# Mutating an antibody against DNA polymerase III subunit delta

Target, DNA polymerase III subunit delta: MLDVMTLIRNLRRPSLLARAARFGADDYRRETMLPRLLKTEKLPRPAAAVMALLDLEAAVEDQRRAQTGDYSPARHVELLIAITGEARMLSASALRAV

Starting antibody Fv, with heavy and light chains each numbered sequentially: VH: QVQLQQSGPRLVRPSQTLSLTCAISGDSVSNTDASWSWIRQSPSRGLEWLGRTDPSYPGLNEYAVSVKSRITVNPDTSRNQFTLQLNSVTPEDTALYYCARGDEDSDDDGFSYWGQGTLVTVSS VL: QSALTQPASVSGSPGQSITISCTGTSSDVEGGLDVTWYQQHPDKAPKVLLYYVNKRASGVSSRFSGSKSGNTASLTISGLQAEDQADYHCSSDDLLTPVVFGGGTKLTVL

Folding the sequences together gives this model.
């Protein structure tokens, strides 16, 4: 089974985007962010949320690499913030289970 | 050519503040393509990144979790330098301290320029 | 934890090839771990050898190459020379954890 945390650790992005994501994750609220980002009424569990967010983020990364006019740095940072925030919840749950 | 020149004390007593300065030549501390870090090295912990600053993005200063409560890294644009302040030091903070320039280019991630190093001993 | 694990030491004879590993916390991801490699001679600051996209820094010999598989990155030094005797460090800066260095590897050239 592919480990979601390993996928996140191998997600390579420019340092400035990663720094912005880590900073924004301090104030991350899944109840306000996930309905807008995933267009869902029900909040998925963190692992499912990360998988859905990674799919969306991959599409935005393709836009960044292709240098298209559709690329939105703000959208990209929002997705990375949510991925980081959800990943922190996964890590916290693992610590409590031990 | 970019050069980083360090200065500061080599002996600090426990509970005091360790302060080091890194002067930059051949670049600007305000360069948006760069960030400015402090890294230390000891036999027991190896290389340890402590924190970074970037005056173009002041909300994005970051510090290692291990020192986050005690550390400040500040740019000084008027003198083209940046500083480390590490409060409440203990003998565990004895190390060789480096300043370093990080490249913020999209494809390069590393510290291409380093200061000469300052061995700081924390001892009574 | 986000530690990077390196062997404490490796050795080789002149003309041989050696490999230094840098392993993250998981081995189940295809494509490998992206790290930056540094060389450090005694009493000197580290020097970048390879950036995380396997890009050699300016002036670095093609004898230095990087590869990755699973959660492990590898630095290979071919045609080993006496001046290659140094400490070697890997580092990463991923989304969850800013800059982490490996413990370092001392290379001895016999």
């Amino acid at each position: 089974m592919l480990d979601v945390m390993t996928l996140i650790r191998n997600l390579r992005r420019p340092s400035l985007l990663a720094r912005a994501a880590r900073f924004g994750a301090d104030d991350y609220r899944r109840e306000t962010m996930l309905p807008r980002l995933l267009k869902t009424e029900k909040l998925p569990r963190p692992a499912a949320a990360v998988m859905a967010l990674l799919d969306l983020e991959a599409a935005v990364e393709d836009q960044r690499r292709a240098q298209t006019g559709d690329y939105s740095p703000a959208r990209h940072v929002e997705l990375l913030i949510a991925i980081t925030g959800e990943a922190r919840m996964l890590s916290a749950s693992a610590l409590r289970a031990v | 050519q970019v050069q980083l020149q360090q200065s500061g004390p080599r002996l600090v007593r426990p509970s005091q503040t360790l302060s080091l300065t890194c002067a930059i030549s051949g670049d600007s501390v305000s360069n948006t393509d760069a960030s400015w870090s402090w890294i230390r090295q000891s036999p027991s912990r190896g290389l340890e990144w402590l924190g970074r600053t970037d005056p173009s993005y002041p909300g994005l200063n970051e510090y290692a979790v291990s020192v986050k409560s005690r550390i400040t890294v500040n740019p000084d644009t008027s003198r083209n330098q940046f500083t480390l302040q590490l409060n409440s030091v203990t003998p565990e903070d004895t190390a060789l301290y480096y300043c370093a320039r990080g490249d913020e280019d999209s494809d390069d991630d590393g510290f291409s320029y380093w200061g000469q190093g300052t061995l700081v001993t924390v001892s009574s | 934890q986000s530690a990077l694990t390196q062997p404490a030491s490796v050795s080789g004879s002149p003309g041989q090839s050696i490999t230094i590993s840098c392993t993250g916390t998981s081995s189940d991801v295809e494509g490998g771990l992206d790290v930056t490699w540094y060389q450090q001679h005694p009493d000197k600051a580290p020097k970048v050898l390879l950036y995380y996209v396997n890009k050699r820094a300016s002036g670095v010999s093609s004898r230095f190459s990087g590869s990755k598989s699973g959660n492990t990155a590898s630095l290979t030094i071919s045609g080993l020379q006496a001046e290659d005797q140094a400490d070697y460090h890997c580092s990463s800066d991923d989304l969850l954890t800013p800059v982490v260095f490996g413990g370092g590897t001392k290379l001895t050239v016999l």

Every structure and effect on binding described here comes from computation, not from experiment.

## Trial 1

Q: Heavy P55, in CDR-H2, has no steady contact with the target. Is heavy P55Y a gain, a loss or neutral for predicted binding?

A: A gain. The tyrosine makes no steady contact either, so the contacts do not explain the improvement. Heavy P55Y joins the baseline, the best design so far.

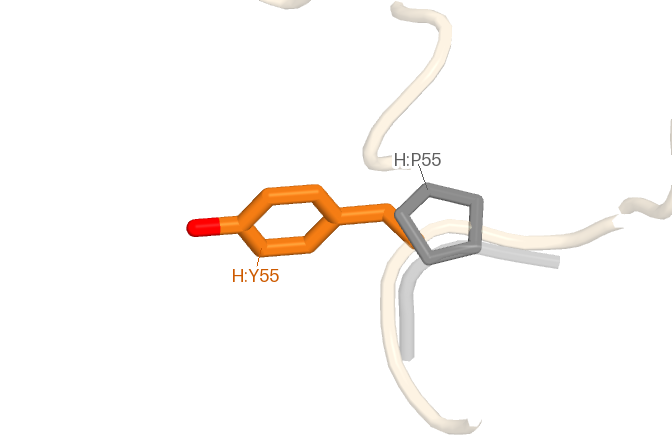
Heavy P55Y, with the old side chain gray and the new one orange; target residues, blue in close-ups, are too distant to be drawn here. Dashes in these pictures mark polar contacts in a single prediction; the text goes by what most predictions agree on, which may be fewer bonds.

## Trial 2

Q: Light G32, in CDR-L1, hydrogen-bonds through its backbone to target N10. How does light G32Y compare with the baseline?

A: It probably matches it. The bond survives, as it needs no particular side chain, although light D34 loses its own backbone bond to target N10. The ring finds no new partner, and the baseline stands.

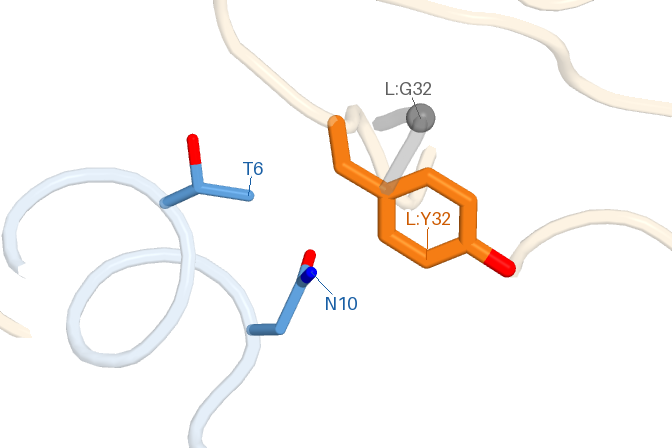
Light G32Y with target T6 and N10.

## Trial 3

Q: In CDR-H2, heavy R52 hydrogen-bonds to target S15 and rests against target R19, close to the like charges of target R19 and R22. Heavy L60 lies against target A20 and F23. Is predicted binding up, down or flat after heavy R52Y/L60I?

A: Far down. Heavy I60 keeps the leucine's partners and heavy Y52 still meets target R19, but the bond to target S15 disappears, as does the one from light D34 to target N10. These bonds may matter more than relief from charge repulsion, though the two mutations cannot be judged separately. Neither is kept.

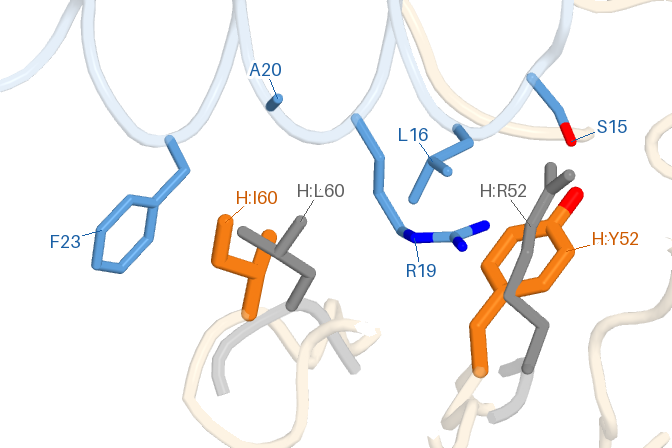
Heavy R52Y/L60I with target S15, L16, R19, A20 and F23.

## Trial 4

Q: Light G31, in CDR-L1, grazes target T6 and N10, while light P98, in CDR-L3, sits against target R22. Does light G31S/P98V reduce predicted affinity?

A: Yes, it seems to fall sharply. The serine stays as peripheral as the glycine, and the valine only brushes target R22. Light D34 stops packing against target R12, while heavy L60 gains contact with target R19. Losing the rigid proline may unsettle CDR-L3, but the serine could also contribute. Both are dropped.

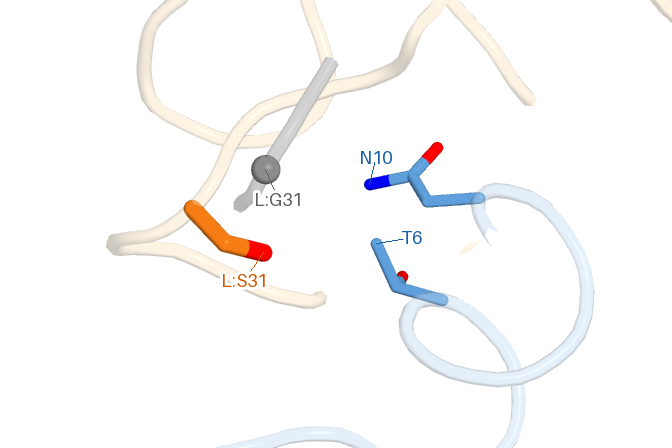
Light G31S with target T6 and N10.

## Trial 5

Q: Heavy L60 touches target A20 and F23, and light L96, in CDR-L3, nestles against target I8, T84 and A87. Could heavy L60W/light L96Y give a tighter predicted hold?

A: No, a much looser one is expected, and no reliable bound arrangement emerges. One or both aromatic rings may be too bulky for helical surfaces that accommodate leucine. The baseline keeps both leucines.

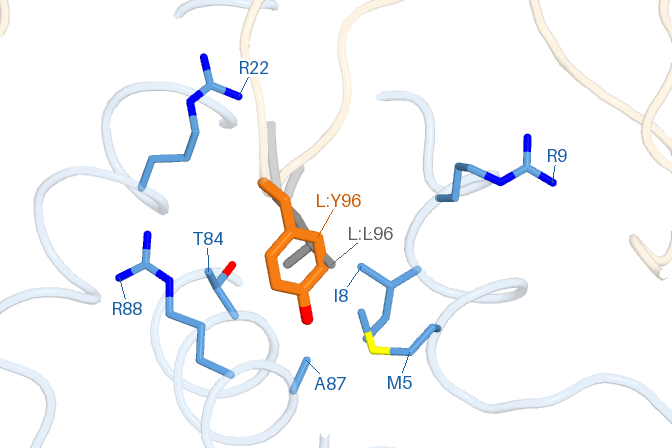
Light L96Y with target residues including I8, R9, T84 and A87.

## Trial 6

Q: Heavy D54, in CDR-H2, forms a salt bridge with target R19. Is the heavy D54F variant predicted to bind more tightly than the baseline?

A: Yes, it is modelled as tighter. The ring lies across target S15, L16 and R19. Heavy N61 gains a backbone hydrogen bond to target R19, and light D93 bonds to target S15, while packing is lost between heavy R52 and target R19 and between light D34 and target R12.

An exposed salt bridge competes with water, so covering a leucine and an arginine's hydrocarbon stem plausibly pays more. Heavy D54F joins heavy P55Y in the baseline.

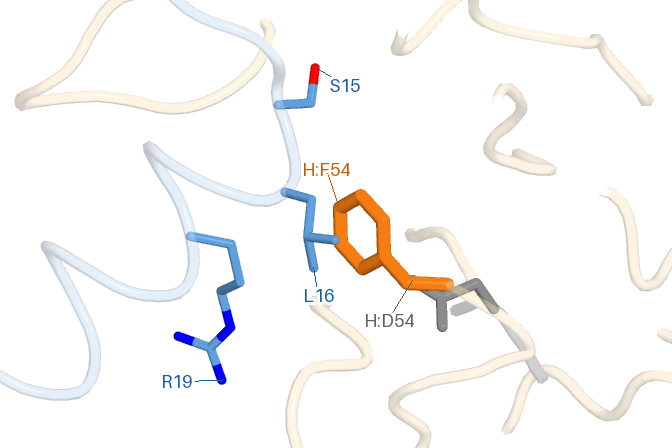
Heavy D54F with target S15, L16 and R19.

## Trial 7

Q: Light L95, in CDR-L3, sits among target A18, L80 and I83, and its backbone hydrogen-bonds to target R22. Does light L95E count as a gain, a loss or neutral for computed binding?

A: A large loss. The variant cannot be placed on the target with confidence. Glutamate would probably have to shed water to enter this nonpolar pocket, with little in return. The mutation is discarded.

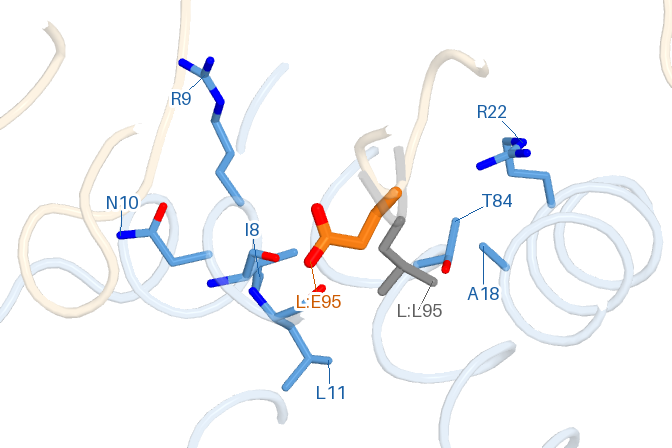
Light L95E with target residues including I8, L11, A18 and R22.

## Trial 8

Q: Light P98 rests against target R22. How does light P98Q fare against the baseline?

A: It probably underperforms by a wide margin. Glutamine finds no lasting contact. Target R22 loses its bond to the backbone of light L95 and gains one to that of light T97. Light D93 also lets go of target S15, and light L96 of target T84.

These scattered changes suggest that proline shapes the whole loop, which also fits the result with valine in trial 4. The proline stays.

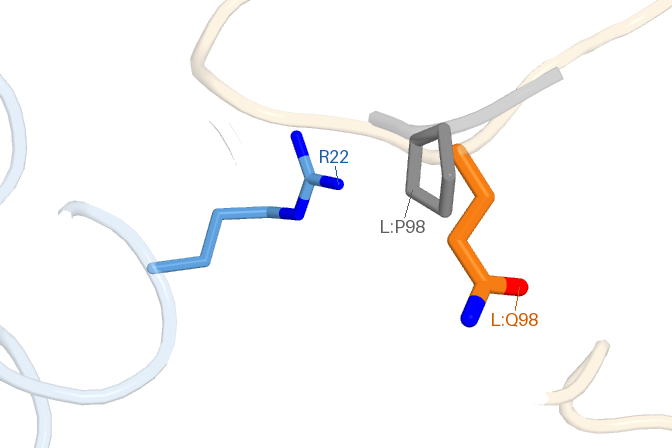
Light P98Q with target R22.

## Trial 9

Q: Light G31 makes only glancing contact with target T6 and N10. Up, down or flat: where does predicted binding go after light G31H?

A: Flat. Histidine settles against target L2 and T6, but contact near the end of the target chain may be too exposed to add much. The baseline is unchanged.

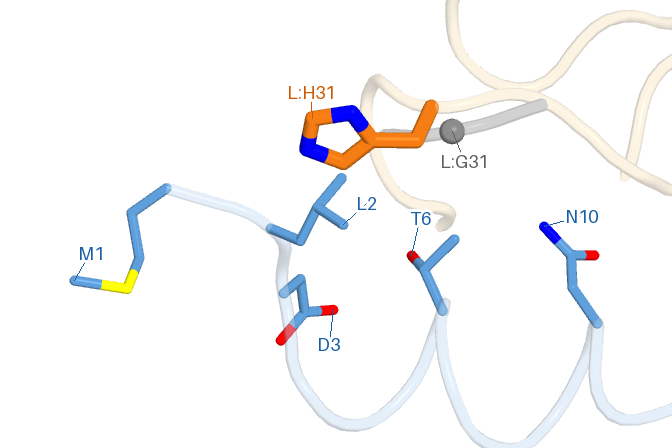
Light G31H with target M1, L2, D3, T6 and N10.

## Trial 10

Q: Light L33, in CDR-L1, skims target R9 and N10. Does light L33S reduce the computed affinity?

A: No, it seems steady. Serine brushes target N10, while target R9 gains hydrogen bonds from light T97 and the backbone of light E30. The leucine apparently contributes little, or the new bonds offset its loss. The mutation is not carried forward.

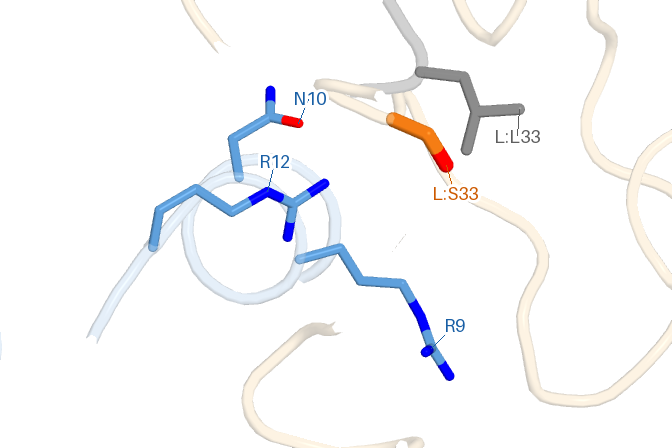
Light L33S with target R9, N10 and R12.

## Trial 11

Q: Heavy E104, in CDR-H3, touches target S15 and hydrogen-bonds to the backbone of target S15 and L16. Light L95 occupies the pocket of target A18, L80 and I83. Could heavy E104M/light L95H tighten the modelled hold?

A: No, it loosens greatly, and the prediction gives no trustworthy complex. Methionine cannot reproduce a carboxylate's hydrogen bonds, and histidine is rather polar for that pocket. Either could be responsible, and neither is kept.

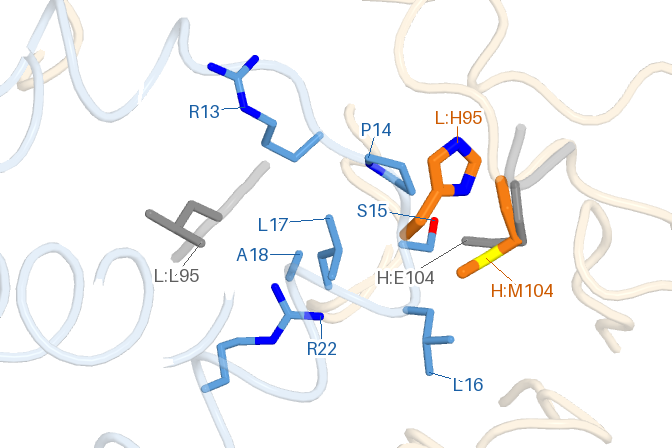
Heavy E104M/light L95H with target residues including S15, L16, A18 and R22.

## Trial 12

Q: Light D34, in CDR-L1, lies against target N10, and light D93, in CDR-L3, hydrogen-bonds to target S15. Is light D34S/D93N expected to bind more tightly than the baseline?

A: No, predicted binding is far weaker, and the antibody's position becomes uncertain. Both mutations remove negative charge facing an arginine-rich surface, a plausible cause, although their shares are unknown. Both aspartates remain.

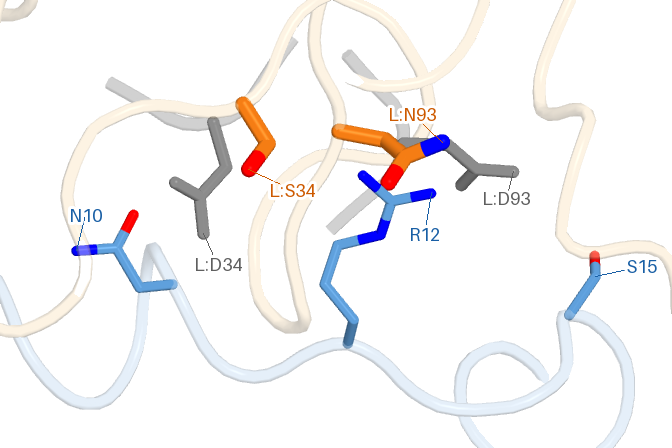
Light D34S/D93N with target N10, R12 and S15.

## Trial 13

Q: Light L96 now contacts target I8, R9, T84 and A87. Which label fits light L96G for predicted binding: gain, loss or neutral?

A: Loss, and a large one, with no dependable binding geometry. Glycine removes the side chain that spans these helical residues and makes the loop more flexible, and both effects are likely to hurt. The leucine is retained.

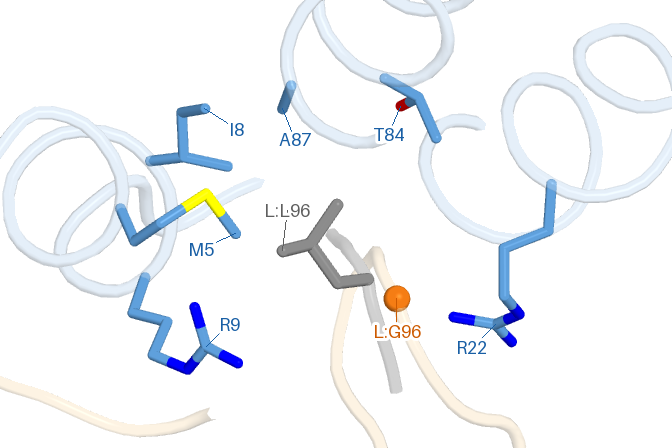
Light L96G with target M5, I8, R9, R22, T84 and A87.

## Trial 14

Q: Light L95 fits against target A18, L80 and I83. How does light L95F measure up to the baseline?

A: It probably underperforms. The ring keeps target A18 and L80 and reaches target I8, L11 and A21, while the backbone keeps its bond to target R22 and adds one to target R9. However, contact with target I83 goes, light L96 leaves target T84, and light D34 stops packing against target N10.

The pocket seems to tolerate a nonpolar ring better than a charge, but the extra bulk may displace neighbours. The baseline stands.

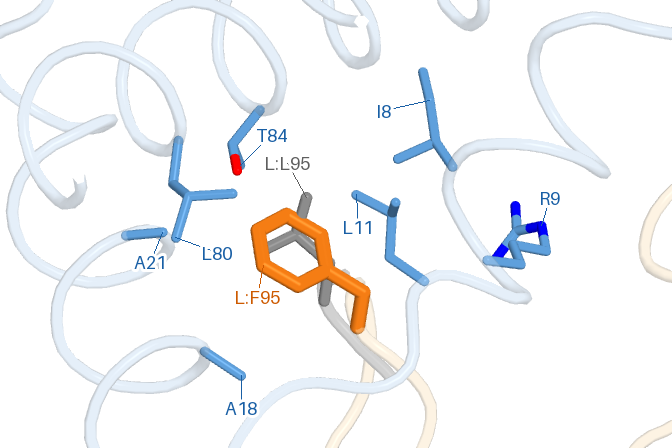
Light L95F with target residues including I8, L11, A18, A21 and L80.

## Trial 15

Q: Heavy D33, in CDR-H1, has no stable target contact, and light E30, in CDR-L1, bonds through its backbone to target T6. Is predicted binding up, down or flat after heavy D33S/light E30G?

A: Up. Heavy S33 has no stable contact either, and light G30 gives up the bond and merely grazes target R9. These contacts do not explain the gain, and neither mutation can be credited alone. Both enter the baseline.

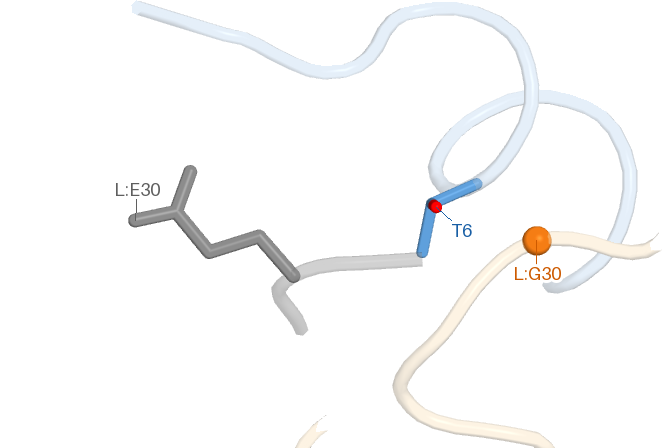
Light E30G with target T6.

## The resulting design

The best design carries heavy D33S/D54F/P55Y and light E30G. It is predicted to bind far better than the start, with a confidently modelled interface.

Its sequence: VH: QVQLQQSGPRLVRPSQTLSLTCAISGDSVSNTSASWSWIRQSPSRGLEWLGRTFYSYPGLNEYAVSVKSRITVNPDTSRNQFTLQLNSVTPEDTALYYCARGDEDSDDDGFSYWGQGTLVTVSS VL: QSALTQPASVSGSPGQSITISCTGTSSDVGGGLDVTWYQQHPDKAPKVLLYYVNKRASGVSSRFSGSKSGNTASLTISGLQAEDQADYHCSSDDLLTPVVFGGGTKLTVL

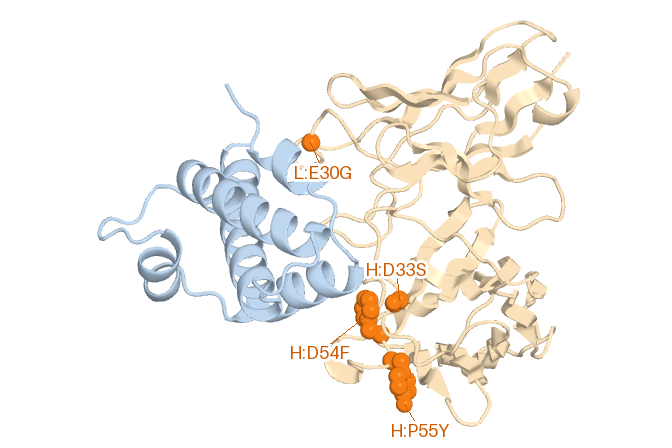
The whole final complex, with the target pale blue, the binder pale orange and side chains that differ from the start as orange spheres.

## What this target wants

The predictions favor a CDR-L3 with leucines at light 95 and 96, facing the patch of target I8, A18, L80, I83, T84 and A87, and proline at light 98 beside target R22. On the heavy chain, they prefer phenylalanine to aspartate at position 54, covering target S15, L16 and R19. Tyrosine at heavy 55 and the pair heavy S33/light G30 are favored for unclear reasons.

Acidic residues surround this core. In the final model, heavy E62 pairs with target R22, heavy D107 with target R64 and R65, heavy D109 with target R12, and light D94 with target R9, though none is tested by mutation. Paired mutations alone support keeping heavy R52, L60 and E104 and light D34 and D93.

The substitutions tried singly at light 31 to 33 make little difference. The predictions argue against a negative charge or a bulky ring at light 95, removing the side chain at light 96, and replacing the proline at light 98.